# Substitutions in a helical minibinder against a Cupriavidus DUF3455 protein

Target, a DUF3455 domain-containing protein from Cupriavidus: MAISRHFDGAWLTVLGLSGVLASCATSRIAAPPDLQPADVRGTVAVLHAAGTQNYQCKRANDGQLLWTLVAPEATLTDDLGQVVVKHYAGPTWEAPDGSKITGKVLRQLPNAQTPDSIPLLLLQATSSGGPGLLSRTRYVQRLNTQGGQALPQTCTQEGQENRMPYRADYVFLE

Starting binder, 75 residues: QDDEDDEEDERMEEFLLRMLRKVREAKRRVERMLRREGGGDGPRARILRRILRKLDKIQRVLARMINMLQSRDKV

Co-folded model of the target and the binder:
């Protein structure tokens, strides 16, 4: 009993550190609180994206030309580097098993760690394909973004296209 | 509610486009003043280049905010 309390005292400090380790584990993949939906039941997948944000020079309502985001184009891989999901216009995520979801942005947050990167996102997901990996996905988080912002220079030719490289982690939640 | 959110987004986008136009106009004015300096590195040219760098930063922020409003369905 007394030996257990000495270890408990040291392990209470380690349990405090274990609480920190649990926070560290959640902080490696975890979204900021503003991007966490209240009714999450679990994690479907955590996938790593590499691809482009595709821009086109478009004329705004007041006549100004702007680089305007048209669509993502990305390949999502698992921790083994295997291609698991394609990400494209919609926004759409599609798995080889035929499961497919579309997203609607619920919240956006600037990436404070890399401010020149595209923002972090929470999206509501709707299944638009058959059963499979993505079928039960209700939310998607875009985290750990790198790059993907439009060129800083004003575009001058309407219809001109530009593909901006980006990386991100996508967390699919049920 | 979605109609009210869409109208608010449209008003915000119009505001941001007006700000962007003002910043672009100011940049063009500073660039003309720099050309009159002949590419030199005098005190006036250094001040104008500092102002231009600030205007470039503001332009980037405005363009990113406009993109965030326009791209909610395209990410």
């Amino acid at each position: 009993m007394a030996i257990s309390r000495h270890f408990d005292g040291a392990w209470l400090t380690v349990l405090g550190l274990s609480g920190v380790l649990a926070s560290c584990a959640t902080s490696r993949i975890a979204a900021p609180p503003d991007l966490q939906p209240a009714d999450v039941r679990g994690t479907v997948a955590v996938l790593h994206a590499a691809g482009t944000q595709n821009y086109q020079c478009k004329r705004a309502n007041d006549g100004q030309l702007l680089w305007t985001l048209v669509a993502p184009e990305a390949t999502l891989t698992d921790d083994l580097g295997q291609v698991v999901v394609k990400h494209y216009a919609g926004p759409t995520w599609e798995a080889p098993d035929g499961s497919k979801i579309t997203g609607k942005v619920l919240r956006q947050l600037p990436n404070a760690q890399t401010p020149d990167s595209i923002p972090l996102l929470l999206l509501q997901a709707t299944s638009s394909g058959g059963p499979g990996l993505l079928s039960r996905t209700r939310y998607v988080q875009r985290l750990n973004t790198q790059g993907g912002q439009a060129l800083p220079q004003t575009c001058t030719q309407e219809g001109q296209e530009n593909r901006m490289p980006y990386r991100a982690d996508y967390v699919f939640l049920e | 509610q979605d109609d009210e959110d869409d109208e608010e987004d449209e008003r915000m986008e119009e505001f941001l486009l007006r700000m962007l136009r003002k910043v672009r106009e100011a940049k063009r004015r500073v660039e003309r003043m720099l050309r009159r300096e002949g590419g030199g590195d005098g005190p006036r040219a250094r001040i104008l280049r500092r102002i231009l760098r600030k205007l470039d930063k503001i332009q980037r922020v405005l363009a990113r905010m406009i993109n965030m409003l326009q791209s909610r369905d395209k990410v």

The binder begins as two helices. The first lies against target residues Ala60 to Leu66 and reaches target Thr154. The second runs past the target loops carrying Asp116 and Pro152, then along the strand containing Trp67 and Leu69. Every structure and outcome here is computed, and none is measured. Each design is built on the template, the best sequence so far, and compared with it.

## Ala45Gly

Ala45Gly leaves predicted binding about the same. Neither residue makes steady target contact from this spot in the second helix, and the template stays.

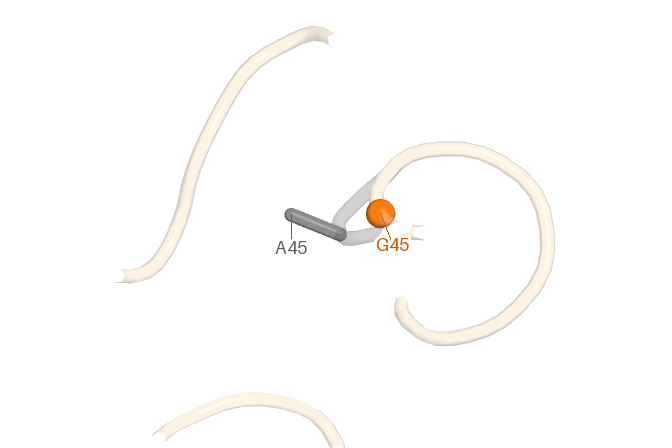
Ala45Gly, with no target residue close enough to draw; close-ups show old side chains in gray, new ones in orange and target residues in blue. Each close-up shows one of several predicted models, with close polar atoms joined by dashes; the text goes by what most predictions agree on, which may be fewer bonds.

## Arg21Ala + Arg24Met + Ser71Asn

Arg21Ala + Arg24Met + Ser71Asn is predicted to destabilize the complex greatly. Ala21 gives up arginine's salt bridge and backbone hydrogen bond to target Asp62. Met24 rests against Asp62 but loses the hydrogen bonds to target Gln64, Leu65 and Thr154. Asn71 only grazes target Leu69, where serine packed, and the binder shifts. Stripping polar contacts from the first helix is a plausible cause, though no substitution is isolated.

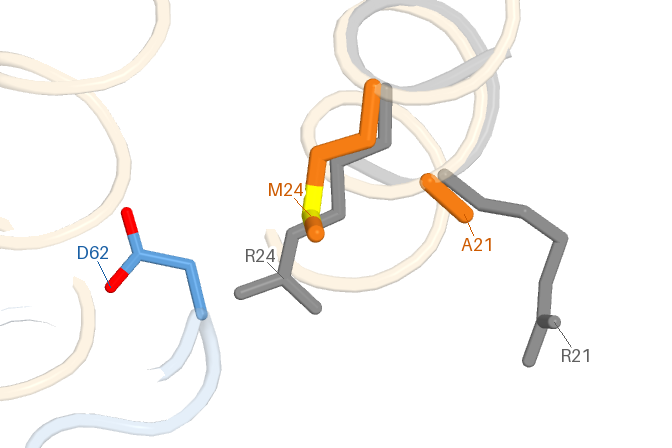
Arg24Met and Arg21Ala near target Asp62, with the old binder laid onto the new pose.

## Leu17Val + Arg21Met + Asp73Gly

Leu17Val + Arg21Met + Asp73Gly is far less likely to bind, by the model. The binder cannot be placed reliably, so its new contacts are unknown. In the template, Leu17 lies against target Ala60 and Asp62, Arg21 pairs with Asp62, and Asp73 skims target Gly90 and Pro91. Shorter reach, lost charge and a helix-loosening glycine could each contribute.

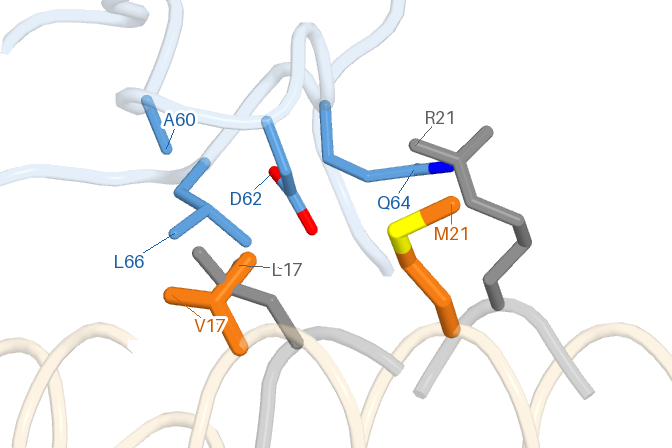
Leu17Val and Arg21Met beside target Ala60, Asp62, Gln64 and Leu66.

## Gln59Asn

With Gln59Asn, predicted binding is essentially unchanged. The shorter amide in the second helix drops the hydrogen bond to target Thr154 and just brushes target Pro152. The template keeps glutamine.

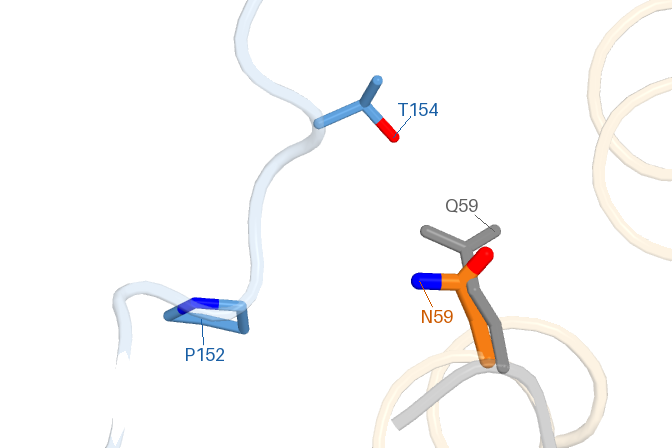
Gln59Asn near target Pro152 and Thr154.

## Gln1Gly

Gln1Gly is expected neither to help nor to hurt. The binder's N-terminus has no lasting target contact with either residue.

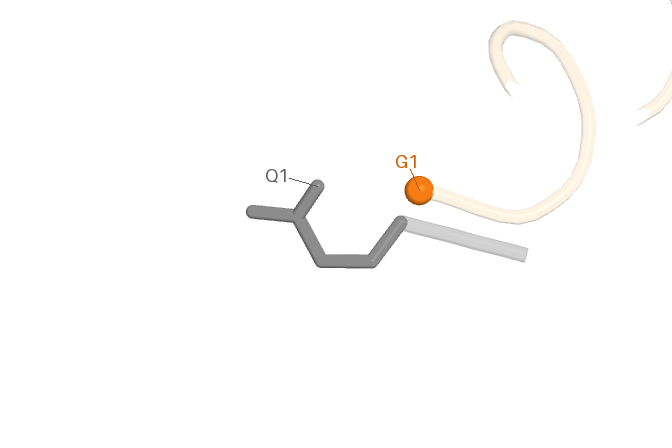
Gln1Gly, with no target residue near enough to show.

## Leu20Lys + Arg24Ser + Lys74Val

Leu20Lys + Arg24Ser + Lys74Val is expected to be a much weaker binder. Lys20 keeps leucine's contact with target Leu66 but not with Gln64, and Ser24 retains none of arginine's contacts. Val74 packs against target Leu69 and Val70 and removes a positive charge near target Lys58. Elsewhere, binder Gln59 and Val75 lose hydrogen bonds. Serine may be too short to replace Arg24, but the effects cannot be separated.

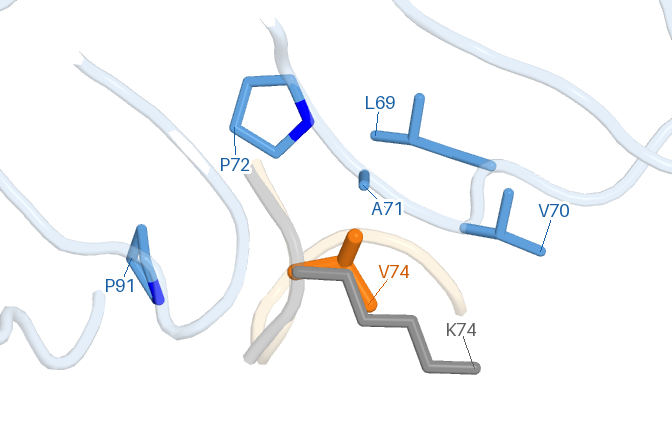
Lys74Val among target Leu69, Val70, Ala71, Pro72 and Pro91.

## Arg35Lys

Predicted stability holds steady with Arg35Lys. The swap preserves charge at a first-helix position outside the interface.

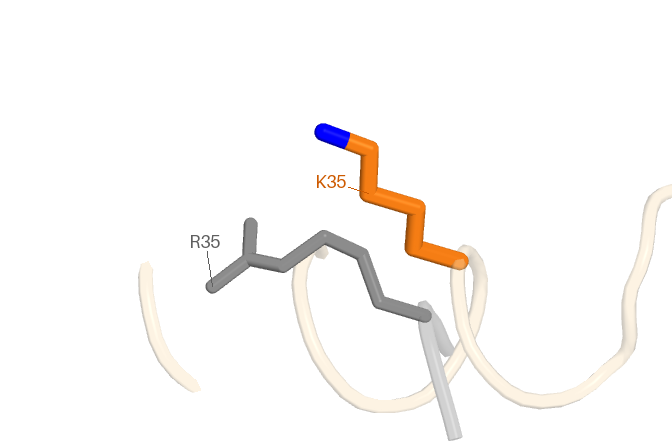
Arg35Lys, with no target residue within drawing range.

## Ala63Val

Ala63Val is predicted to strengthen binding and becomes the template. Alanine makes no steady contact, while valine lightly touches target Leu66 and Trp67. Binder Ile66 now packs against target Leu66, and binder Asn67 against target Thr68. In exchange, binder Leu20 and Arg24 lose some packing and Met68 loses a backbone hydrogen bond. The larger nonpolar side chain may seat the second helix better along this strand.

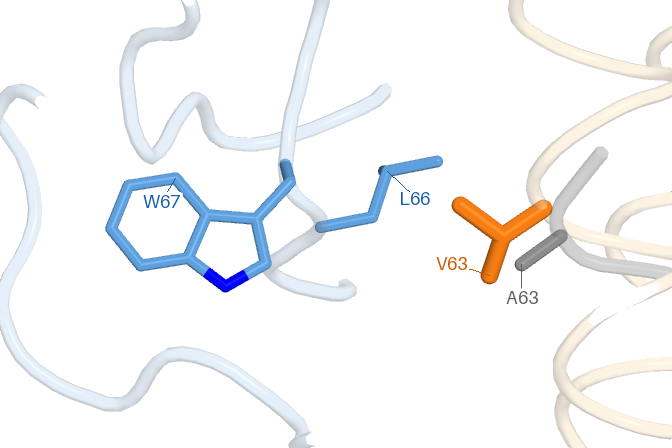
Ala63Val next to target Leu66 and Trp67.

## Gln59Asn with Val63 present

On the new template, Gln59Asn is predicted to weaken binding. Asparagine trades the hydrogen bond to target Thr154 for one to the Pro152 backbone. The binder moves, and its Arg64 loses a salt bridge with target Asp116 while bonding to the target Ser117 backbone. Since the same substitution was neutral earlier, its cost seems to depend on how the helix sits.

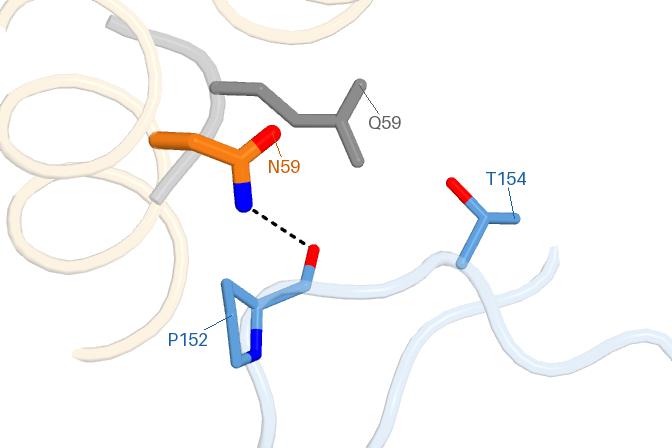
Gln59Asn in the Val63 template, near target Pro152 and Thr154.

## Arg72Asn

Arg72Asn is expected to hurt. Arginine, near the end of the second helix, only skims target Lys104 and Val105, whereas asparagine packs against Val105 and hydrogen-bonds to its backbone. These added contacts do not explain the decline; asparagine's poorer helix propensity might.

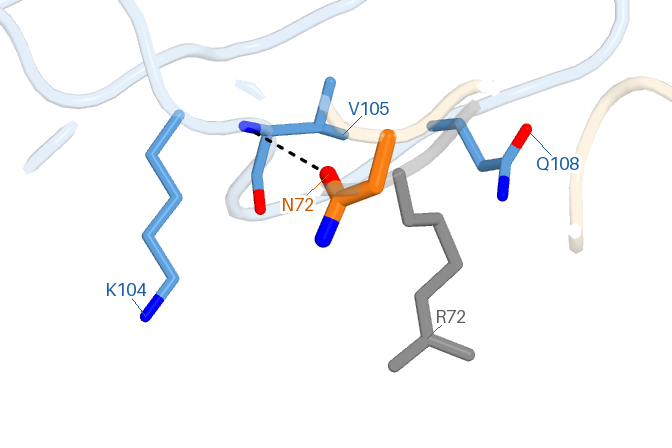
Arg72Asn near target Lys104, Val105 and Gln108.

## Arg24His + Arg64Gln + Ser71His

Arg24His + Arg64Gln + Ser71His is predicted to stabilize the complex, and all three pass into the template. His24 keeps a hydrogen bond to target Gln64 and exchanges the one to target Leu65 for bonding and packing with Thr154. Binder Gln64 gives up the salt bridge with target Asp116, but packs against Pro119 and hydrogen-bonds to Gln149. His71 lies on target Thr68, where serine only brushed Leu69.

The pose changes too: binder Glu13 bonds to target Asn61, and binder Lys27 and Asp56 reach target Pro152. Compact polar side chains may suit these largely uncharged patches, though the gain belongs to the set.

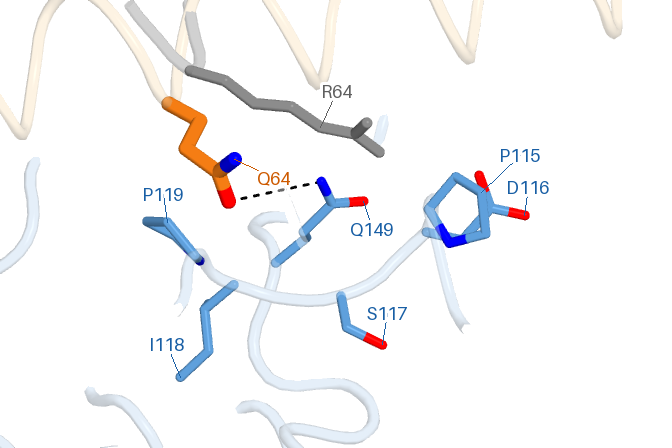
Arg64Gln beside target Asp116, Pro119 and Gln149.

## Lys54Arg + Asp56Glu + Leu69Ala

Lys54Arg + Asp56Glu + Leu69Ala is predicted to weaken binding sharply. Binder positions 54 and 69 have no steady target contact before or after, and Glu56 loses aspartate's packing on target Pro152. Binder Met68 also leaves target Pro119, and Lys74 leaves target Val70. Binder Leu69 may support the helix from within, but that is untested alone.

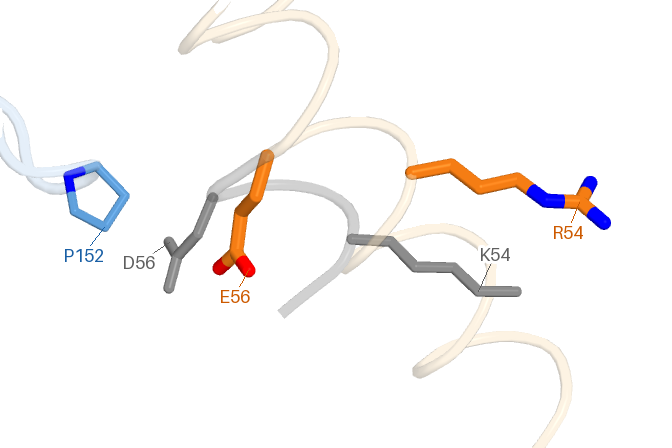
Asp56Glu and Lys54Arg, with target Pro152.

## Gly42Ser + Asp56Glu + Arg60Ala

Gly42Ser + Asp56Glu + Arg60Ala is about as likely to bind as the template, by the model, and is not adopted. Position 42 stays clear of the target, and this time Glu56 keeps the contact with target Pro152. Binder Ala60 loses arginine's packing on Pro152 and its hydrogen bond to the target Ala150 backbone. A new salt bridge between binder Lys57 and target Asp116 may compensate. Glutamate at 56 is thus tolerated here, so it probably does not account for the preceding loss alone.

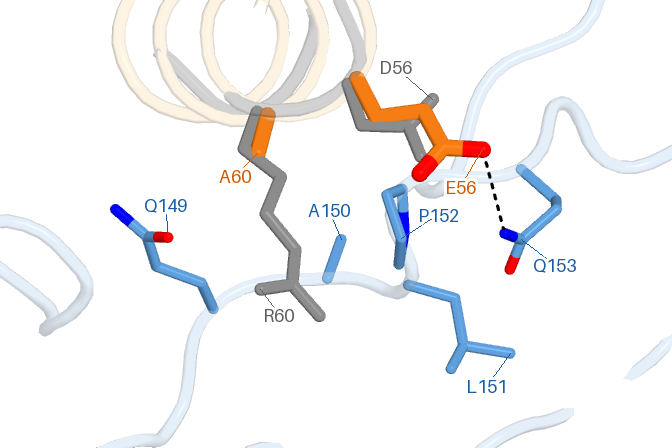
Arg60Ala and Asp56Glu along target residues Gln149 to Gln153.

## His71Leu

His71Leu is predicted to destabilize the complex severely. Leucine loses histidine's packing on target Thr68 and finds no replacement. Binder Arg72 also comes away from target Val105, and Lys74 from target Leu69 and Val70. The flat, polar ring appears to hold this end of the helix in place in a way that a branched hydrocarbon does not.

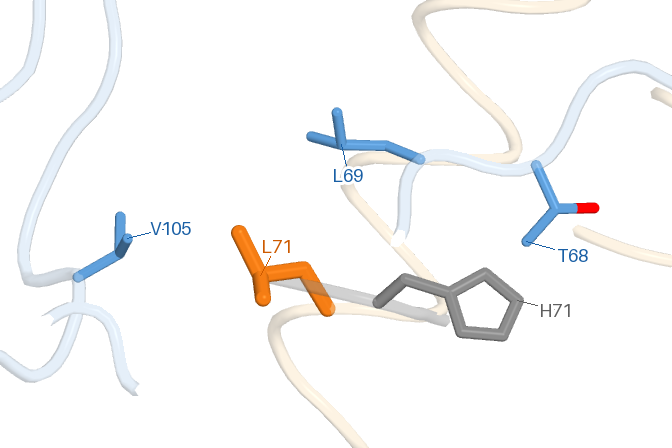
His71Leu near target Thr68, Leu69 and Val105.

## Glu13Ile + Asp56Trp + Val75Ala

Glu13Ile + Asp56Trp + Val75Ala is expected to be a far weaker binder. Ile13 cannot keep the hydrogen bond to target Asn61, and Trp56 loses contact with target Pro152. Ala75 only grazes the nonpolar patch where valine packed against target Val105 and Leu121. Binder Lys27 and Arg60 also let go of Pro152, with Arg60 turning toward target Asp116 and Gln149. Several regions suffer together, so no single cause stands out.

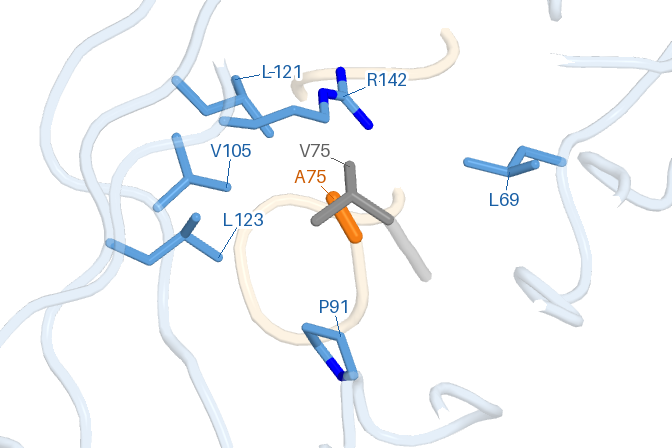
Val75Ala among target Leu69, Pro91, Val105, Leu121, Leu123 and Arg142.

## Gly42Ser

Alone, Gly42Ser makes no appreciable difference to predicted binding. It sits in the loop joining the helices, without steady target contact.

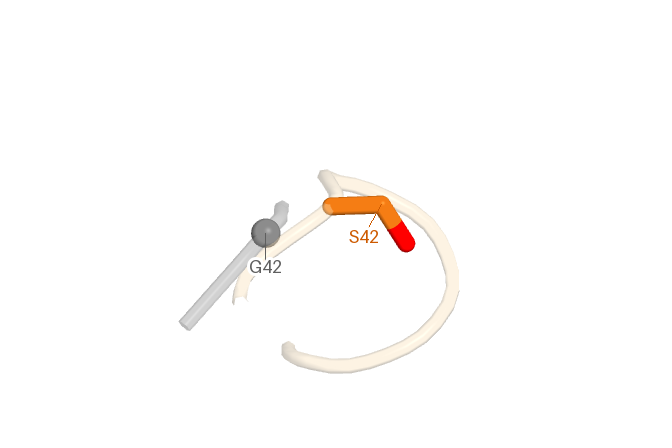
Gly42Ser, with no target residue close enough to appear.

## Asp56His

Asp56His is predicted to bind about as well as the template, which keeps aspartate. Both residues pack against target Pro152, suggesting that this contact needs no negative charge.

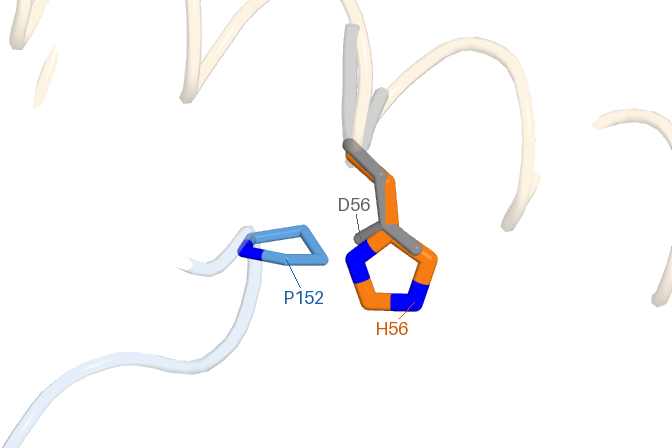
Asp56His beside target Pro152.

## Lys74Glu

Lys74Glu is less likely to bind, by the model. Glutamate lies against target Leu69 and Val70 just as lysine does, so the contacts offer no explanation. A negative charge may be less favorable at a helix's C-terminal end.

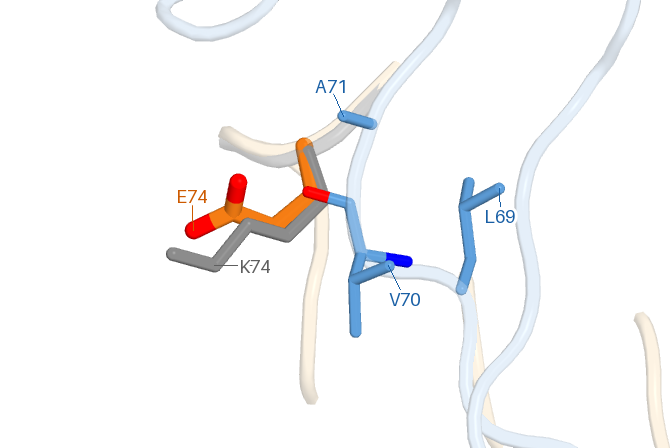
Lys74Glu next to target Leu69, Val70 and Ala71.

## The resulting binder

The best design carries Arg24His + Ala63Val + Arg64Gln + Ser71His. It is expected to be a stronger binder than the starting sequence, and its interface is modelled with confidence.

Final sequence: QDDEDDEEDERMEEFLLRMLRKVHEAKRRVERMLRREGGGDGPRARILRRILRKLDKIQRVLVQMINMLQHRDKV

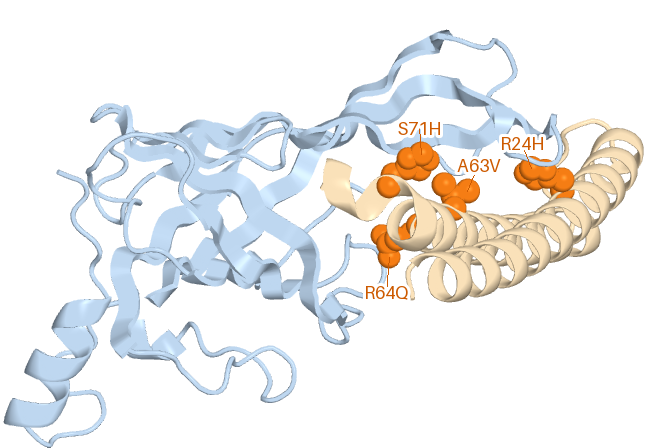
The final complex, with the target in pale blue, the binder in pale orange and the side chains that differ from the start as orange spheres.

## What this target wants

On the binder's first helix, the predictions favor nonpolar Leu17 against target Ala60, Arg21 paired with target Asp62, and hydrogen-bonding side chains at 13 and 24 for target Asn61, Gln64 and Thr154. Designs that strip these contacts fare poorly, although each changes several positions at once.

On the second helix, the clearest predicted preferences are valine over alanine at 63, by target Leu66, and histidine over leucine at 71, on target Thr68. Binder Gln59 and Gln64 offer amides to the target's Gln149 to Thr154 loop, and Asn67 bonds to the backbone of target Trp67 and Leu69. Binder Ile66, Met68 and Val75 supply nonpolar packing, with Val75 on target Val105 and Leu121.

The predictions tolerate aspartate or histidine at binder position 56, and the changes tried at 1, 35, 42 and 45. With Val63 in place, they argue against asparagine at 59 or 72, leucine at 71 and glutamate at 74, and they counsel caution in shrinking binder Leu69 or Val75.